# Mutational analysis of a minibinder modelled against a GreA/GreB family elongation factor

Target, a GreA/GreB family elongation factor from Paraburkholderia: MKKKKICYLTELEVARLTKFAAEPALAHQRQPLLDELLEHAAIVDAHEIARNVVTIGSQVVLLDEQTGESMTWTVVYPPQADVAHGRLNVFSPAGHALLGAKRGEHIHFTTPGGVQKAMKVDKILYQPEAANDTAS

Starting minibinder, 67 residues: SKVKDFYLKRIKELSKMNVSLEEAIEHLRKAYAEFERENPVTDKDEFEFQQGILDLIFLYIDKKKSQ

In silico complex, binder last:
């Protein structure tokens, strides 16, 4: 049974996510993901977002406890995506699962190649809301 | 898609080689640059290629587990 989590978003973030989800070539993939996010969303000021929550712009360390391997990602909007440089598209399977997760929680997603993953949100290295850097 | 077929084939080839993740990513990026010169790509294609790099990373994590 999927645990419902609240995703804290600002009005600007909702507007940006809606814009990118509506891009015609990708809307069929992205619109269901946006709908799922919004179903459990709370619209708040950036200052109301807890420091242990993954947000857009957050840099996080994910740990695969079965292999002991970790990876570091920054969750970004689609135009800034660059997996080779650690910038993970919020509409990717991992990015979607990460958004709204808390430090210490396990996220679950299926890779584009069909592999199911469970990874721990081990650390949040940077969160724009905690750093008071929400404009970017 | 042509981009997805491209990177799946390359990832399969790379998974059989004894190279680091960083080397595998660079190899895939170079192959994609050559692919782009012969096959004009769209924004959707670029998104799919980014998904391919992510798949390669997860393959390496799983490969270490199986060793």
């Amino acid at each position: 049974m999927k645990k419902k989590k609240i995703c804290y978003l600002t009005e600007l973030e909702v507007a940006r996510l809606t814009k990118f989800a509506a891009e015609p070539a990708l809307a069929h993939q992205r619109q269901p993901l946006l709908d799922e996010l919004l179903e459990h969303a709370a619209i708040v000021d950036a200052h109301e977002i807890a420091r242990n929550v993954v947000t857009i712009g957050s840099q996080v360390v994910l740990l695969d406890e079965q292999t002991g391997e970790s990876m570091t990602w920054t969750v970004v909007y689609p135009p800034q995506a660059d997996v080779a440089h650690g910038r993970l598209n919020v509409f990717s399977p991992a990015g979607h699962a990460l958004l709204g997760a808390k430090r210490g929680e396990h996220i679950h997603f299926t890779t584009p190649g069909g592999v199911q993953k469970a990874m721990k949100v081990d650390k949040i290295l940077y969160q724009p809301e905690a750093a008071n850097d929400t404009a970017s | 898609s042509k981009v997805k077929d491209f990177y799946l084939k390359r990832i399969k080839e790379l998974s059989k080689m004894n190279v680091s993740l960083e080397e595998a990513i660079e190899h895939l990026r170079k192959a994609y640059a050559e692919f782009e010169r012969e096959n004009p790509v769209t924004d959707k294609d670029e998104f799919e290629f980014q998904q391919g790099i992510l798949d390669l990373i997860f393959l390496y994590i799983d490969k270490k587990k199986s060793q």

In the starting model, the binder's third helix lay across the target's strand residues M71, W73, F109 and T111, flanked by loops bearing L26, V83 and P112. All structures and binding effects described here were computed, and none was measured experimentally. Mutations refer to the binder, and each variant was compared with its parent, the best design up to that point.

## Q50S + Q51A + K64T

Q50S + Q51A + K64T gave a poorer predicted binder. In the parent, Q50 hydrogen-bonded to the backbone of target V83, Q51 rested against target P112, and K64 formed a salt bridge with target E69. The variant could not be placed reliably. Its shorter side chains may have fallen short of these partners, although their effects were not separated.

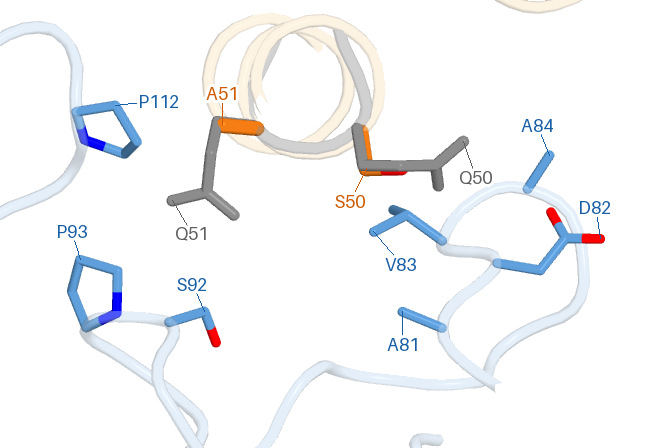
Q50S and Q51A overlaid on the parent's pose near target V83 and P112, with old side chains gray, new ones orange and target residues blue. The close-ups each come from a single predicted structure, whose polar contacts are dashed; the description keeps to bonds found in a majority of the models.

## K44E

K44E was expected to enhance affinity and became the parent. Both side chains, on the third helix, lay against target L26. Elsewhere, binder I53 gained contact with target A84 and binder F58 with target M119, while binder L54 and K65 lost target L88 and Q66, respectively. An acid may better suit the neighbourhood of target H28 and R30, but no new salt bridge appeared to confirm this.

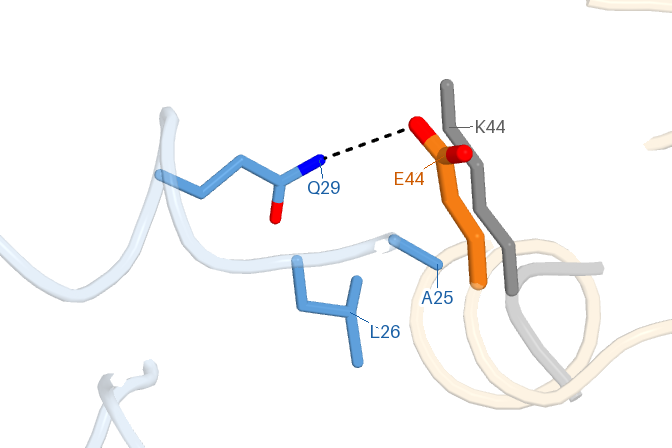
K44E beside target A25, L26 and Q29.

## F47L + F58K

F47L + F58K scored far below the parent, and its binding mode was uncertain. Both phenylalanines belonged to the third helix: F47 had contacted target Q29, N89 and S92, and F58 had covered target M71, F109, T111, K117 and M119. Leucine offered less surface, while lysine brought charge to a largely nonpolar patch. Either could have contributed.

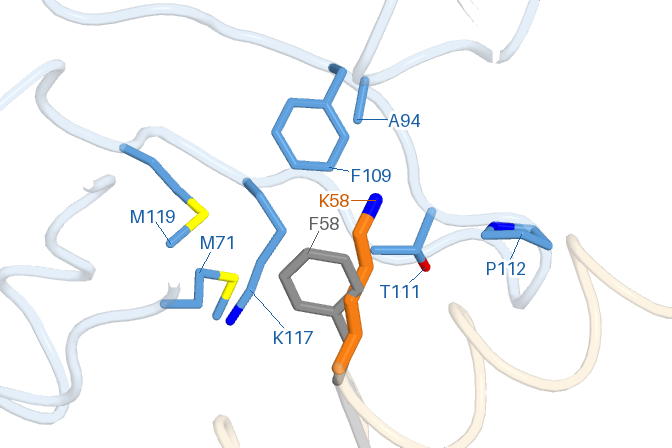
F58K overlaid on the parent's pose, with target M71, F109, T111 and K117.

## D55E + D62E

D55E + D62E was superior by the score and was carried forward. Like the aspartate, E55 met target P112 and hydrogen-bonded to the G113 backbone. Further along the helix, D62 had paired with target K117 but sat close to the acidic target D64, whereas E62 made no persistent contact. Relief of that repulsion may have helped, even though binder F58 and I61 also lost some packing.

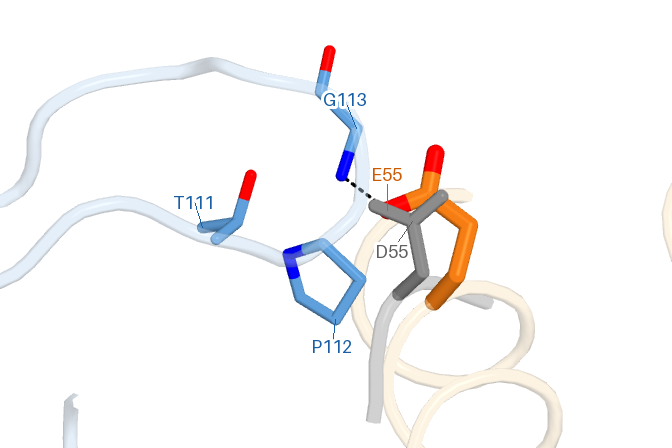
D55E beside target T111, P112 and G113.

## E44R + F47K + I57L

E44R + F47K + I57L was a much poorer predicted binder, with no dependable placement. The parent's E44 had touched target L26, F47 had lain against target N89 and S92, and I57 had only grazed target W73 and V83. The added positive charge and the missing ring were both plausible causes.

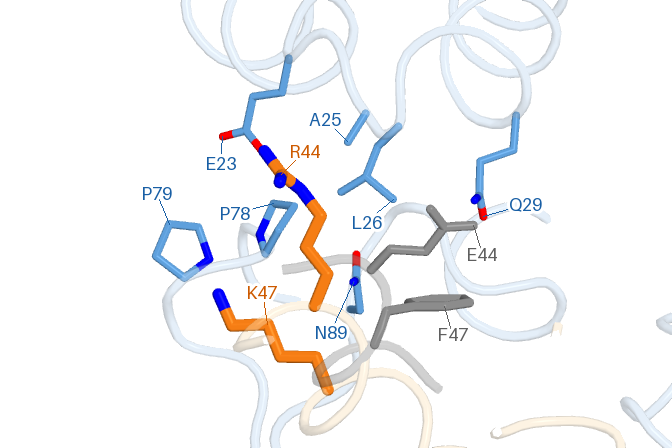
E44R and F47K with target L26, Q29 and N89.

## L8E + D43E + Q51E

L8E + D43E + Q51E scored above the parent and replaced it. Binder position 8, in the first helix, stayed off the interface, and position 51 remained against target P112. E43 kept the aspartate's contact with target L26 and formed a salt bridge with target R30. That longer reach may have outweighed a new proximity to the like-charged target E23 and the loss of binder E55's hydrogen bond, although D43E was not tested alone.

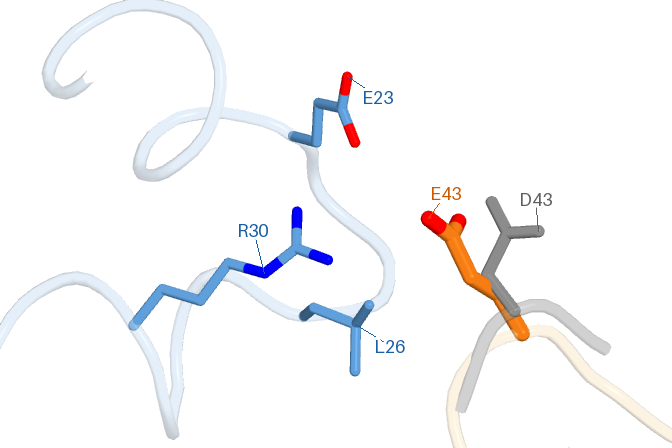
D43E among target E23, L26 and R30.

## E43K + E44L + L54P + E55D

E43K + E44L + L54P + E55D was expected to reduce affinity sharply, and no reliable complex emerged. The mutations removed both acids beside target L26, including the partner of target R30, and shortened the one at target P112 and G113. Proline also replaced a leucine that had bridged target W73, V83 and P112. Lacking a backbone amide hydrogen, it may have distorted the binding helix.

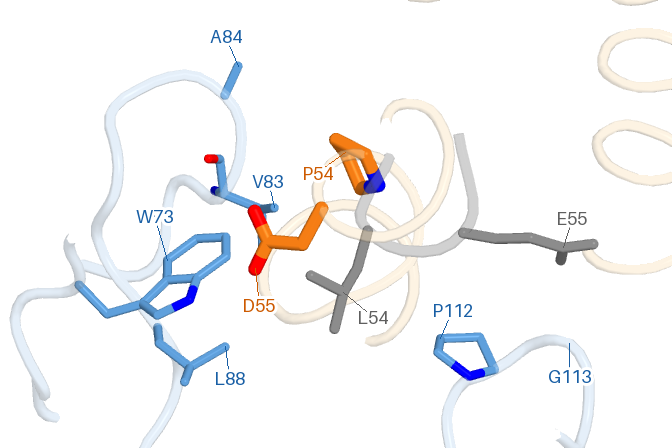
L54P and E55D overlaid on the parent's pose, with target W73, V83, P112 and G113.

## I53L + I61H

I53L + I61H scored level with the parent and was not retained. L53 kept the contact with target V83 but lost A84, and H61 lay against target M71 instead of E69. Binder E51 gained a hydrogen bond to target S92, and binder I57 settled against target W73. These gains and losses may have cancelled.

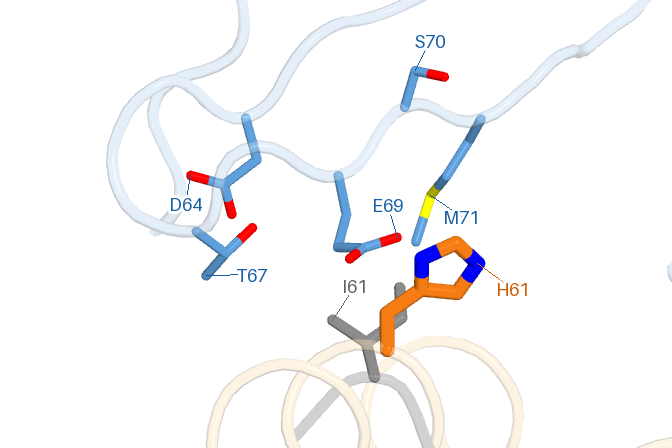
I61H near target T67, E69 and M71.

## F58D

F58D was greatly inferior by the score and could not be positioned with confidence. The ring had packed against target M71, F109, T111 and K117. Aspartate was presumably too small to cover this patch and costly to strip of water, even with a lysine nearby. As a single mutation, it directly implicated binder F58 as an anchor.

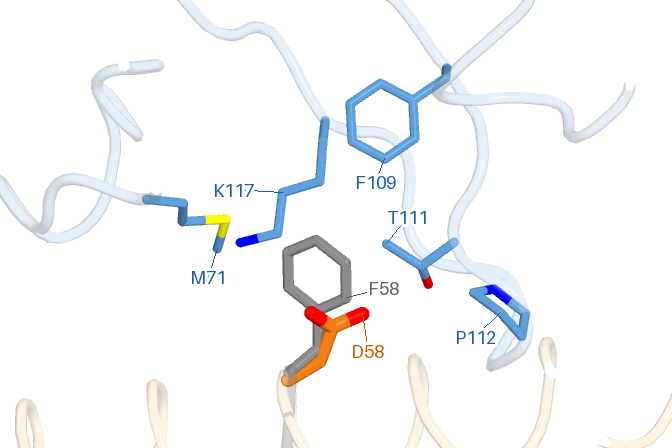
F58D overlaid on the parent's pose, with target M71, F109, T111 and K117.

## E43A + E55I + I61V

E43A + E55I + I61V scored far below the parent. A43 only brushed target L26 and could not pair with target R30. I55 still met target P112 and G113, and V61 still met target E69. The lost salt bridge was the clearest change, but a nonpolar, β-branched residue at binder position 55 may also have suited the helix and the facing loop poorly.

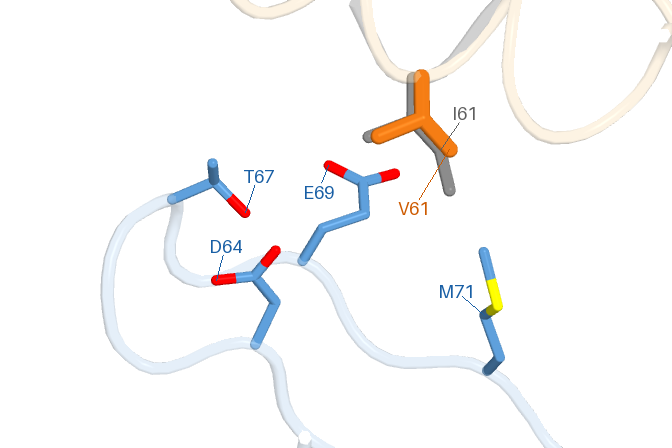
I61V near target T67, E69 and M71.

## E44K + E51Q + E55D + Y60W

E44K + E51Q + E55D + Y60W was a much poorer predicted binder. K44 still touched target L26, Q51 and D55 still touched target P112, and D55 hydrogen-bonded to the G113 backbone. Neither aromatic residue at binder position 60 engaged the target. The contacts did not explain the decline, although three of the mutations reversed earlier accepted ones, including the individually favorable K44E.

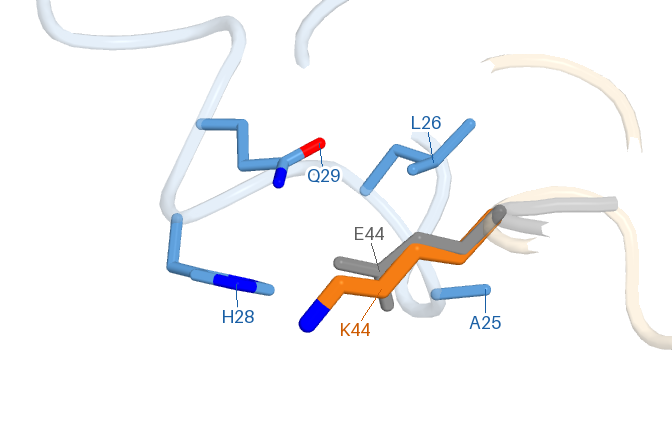
E44K beside target L26, H28 and Q29.

## K4N + Y7F

K4N + Y7F left predicted affinity essentially unchanged, and the parent was kept. Both positions lay in the binder's first helix. Asparagine gave up the lysine's glancing contact with target P112, and position 7 made no lasting contact with either ring, so little was apparently at stake.

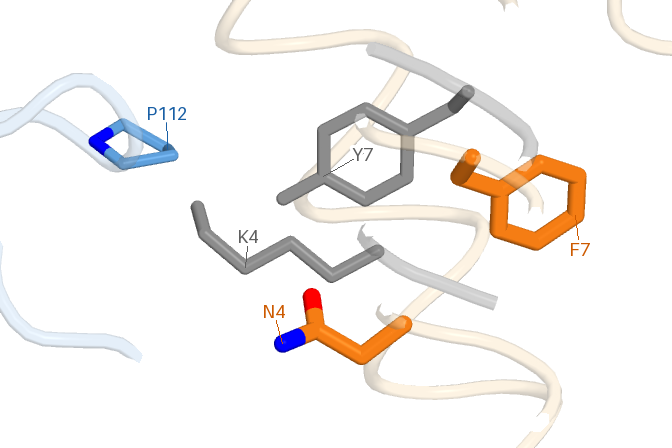
K4N and Y7F with target P112.

## S66K

S66K was comparable to the parent by the score and was not adopted. At the end of the third helix, neither serine nor lysine engaged the target, which probably left the added charge without a partner.

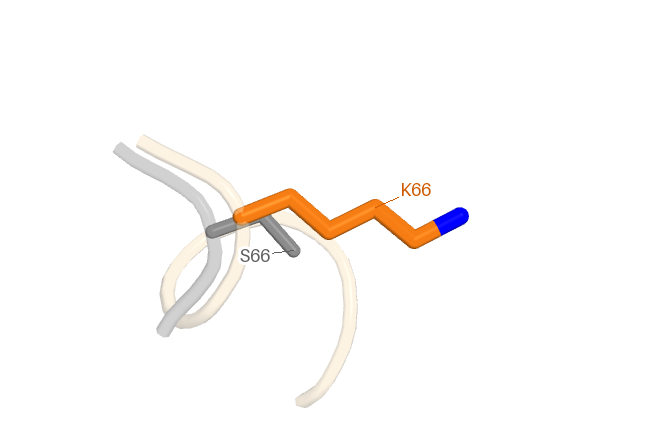
S66K, with no target residue close enough to be drawn.

## V19I + E51D + K64L

V19I + E51D + K64L was expected to reduce affinity greatly, and its placement was uncertain. Binder V19 had occupied a loop outside the interface, E51 had rested on target P112, and K64 had only skimmed target E69. Shortening residue 51 may have cost packing, but these modest contacts did not readily explain so large an effect.

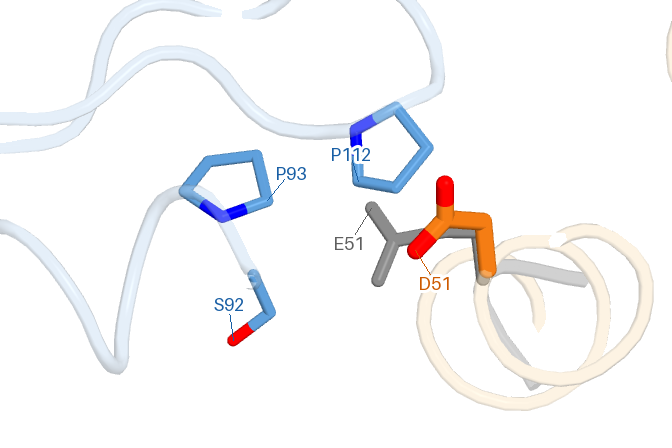
E51D near target S92, P93 and P112.

## E44D + E55D

E44D + E55D was inferior by the score. D44 retained the contact with target L26 and added a hydrogen bond to target Q29, while D55 kept target P112 but lost G113. Since charge was conserved, the result suggested that glutamate's extra length, or its greater helix propensity, mattered at one or both positions.

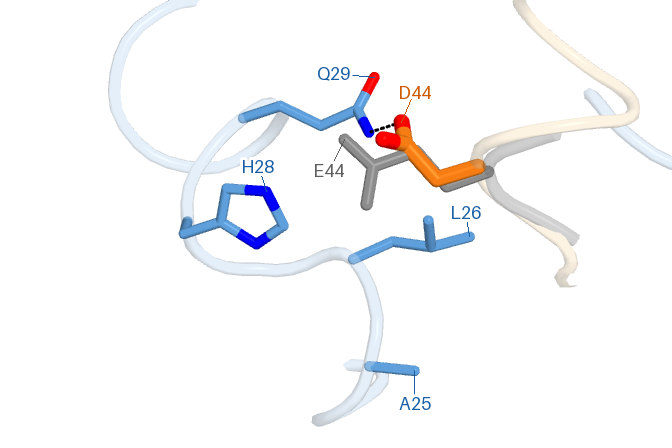
E44D beside target L26, H28 and Q29.

## K4R + H27R + Y32F + E62A

K4R + H27R + Y32F + E62A was a better predicted binder and was accepted. Where lysine had only grazed target P112, R4 hydrogen-bonded to its backbone, and binder E55 regained its bond to target G113. Positions 27 and 32, in the second helix, stayed clear of the target. Alanine gave up a salt bridge that E62 made with target K117 in this parent. A firmer hold on the loop may have compensated, although no mutation was isolated.

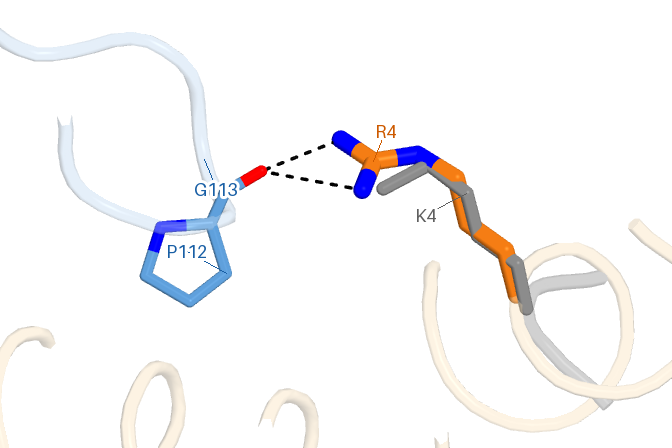
K4R beside target P112 and G113.

## The resulting design and what the target favors

The K4R + H27R + Y32F + E62A variant was the best overall, scoring far above the starting design with a confidently modelled interface. It also carried L8E, D43E, K44E, Q51E and D55E.

Final sequence: SKVRDFYEKRIKELSKMNVSLEEAIERLRKAFAEFERENPVTEEDEFEFQEGILELIFLYIAKKKSQ

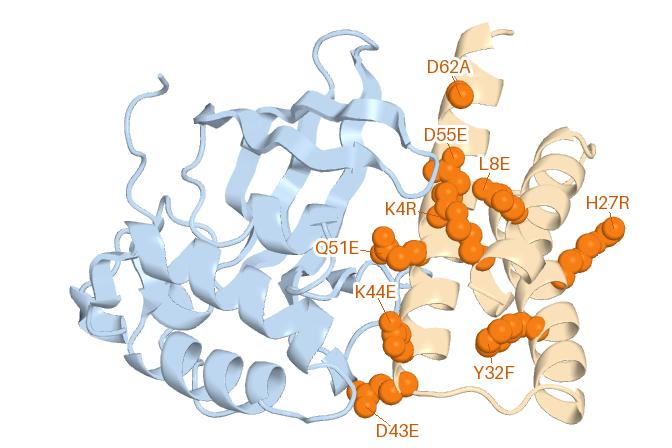
The final complex, with the target pale blue, the binder pale orange and side chains that differ from the start as orange spheres.

The predictions favored an intact third helix with a nonpolar centre: F58 over target M71 and F109, L54 against target W73 and V83, and F47 beside target N89 and S92. The evidence was strongest for F58, since the other two were only changed in combination.

Around this centre, the predictions favored long polar side chains. Glutamates served at binder positions 43 and 44 near target R30 and H28, and at 51 and 55 along the P112 loop, while binder Q50 and R4 bonded to the target backbone at V83 and P112. Binder positions 7, 53, 61 and 66 tolerated the replacements tried together or alone, and the salt bridge from position 62 appeared dispensable. The changes to avoid, mostly inferred from combined mutations, were charge in place of either interface phenylalanine, proline within the binding helix, basic residues at 43 or 44, and shortening of the interface glutamates.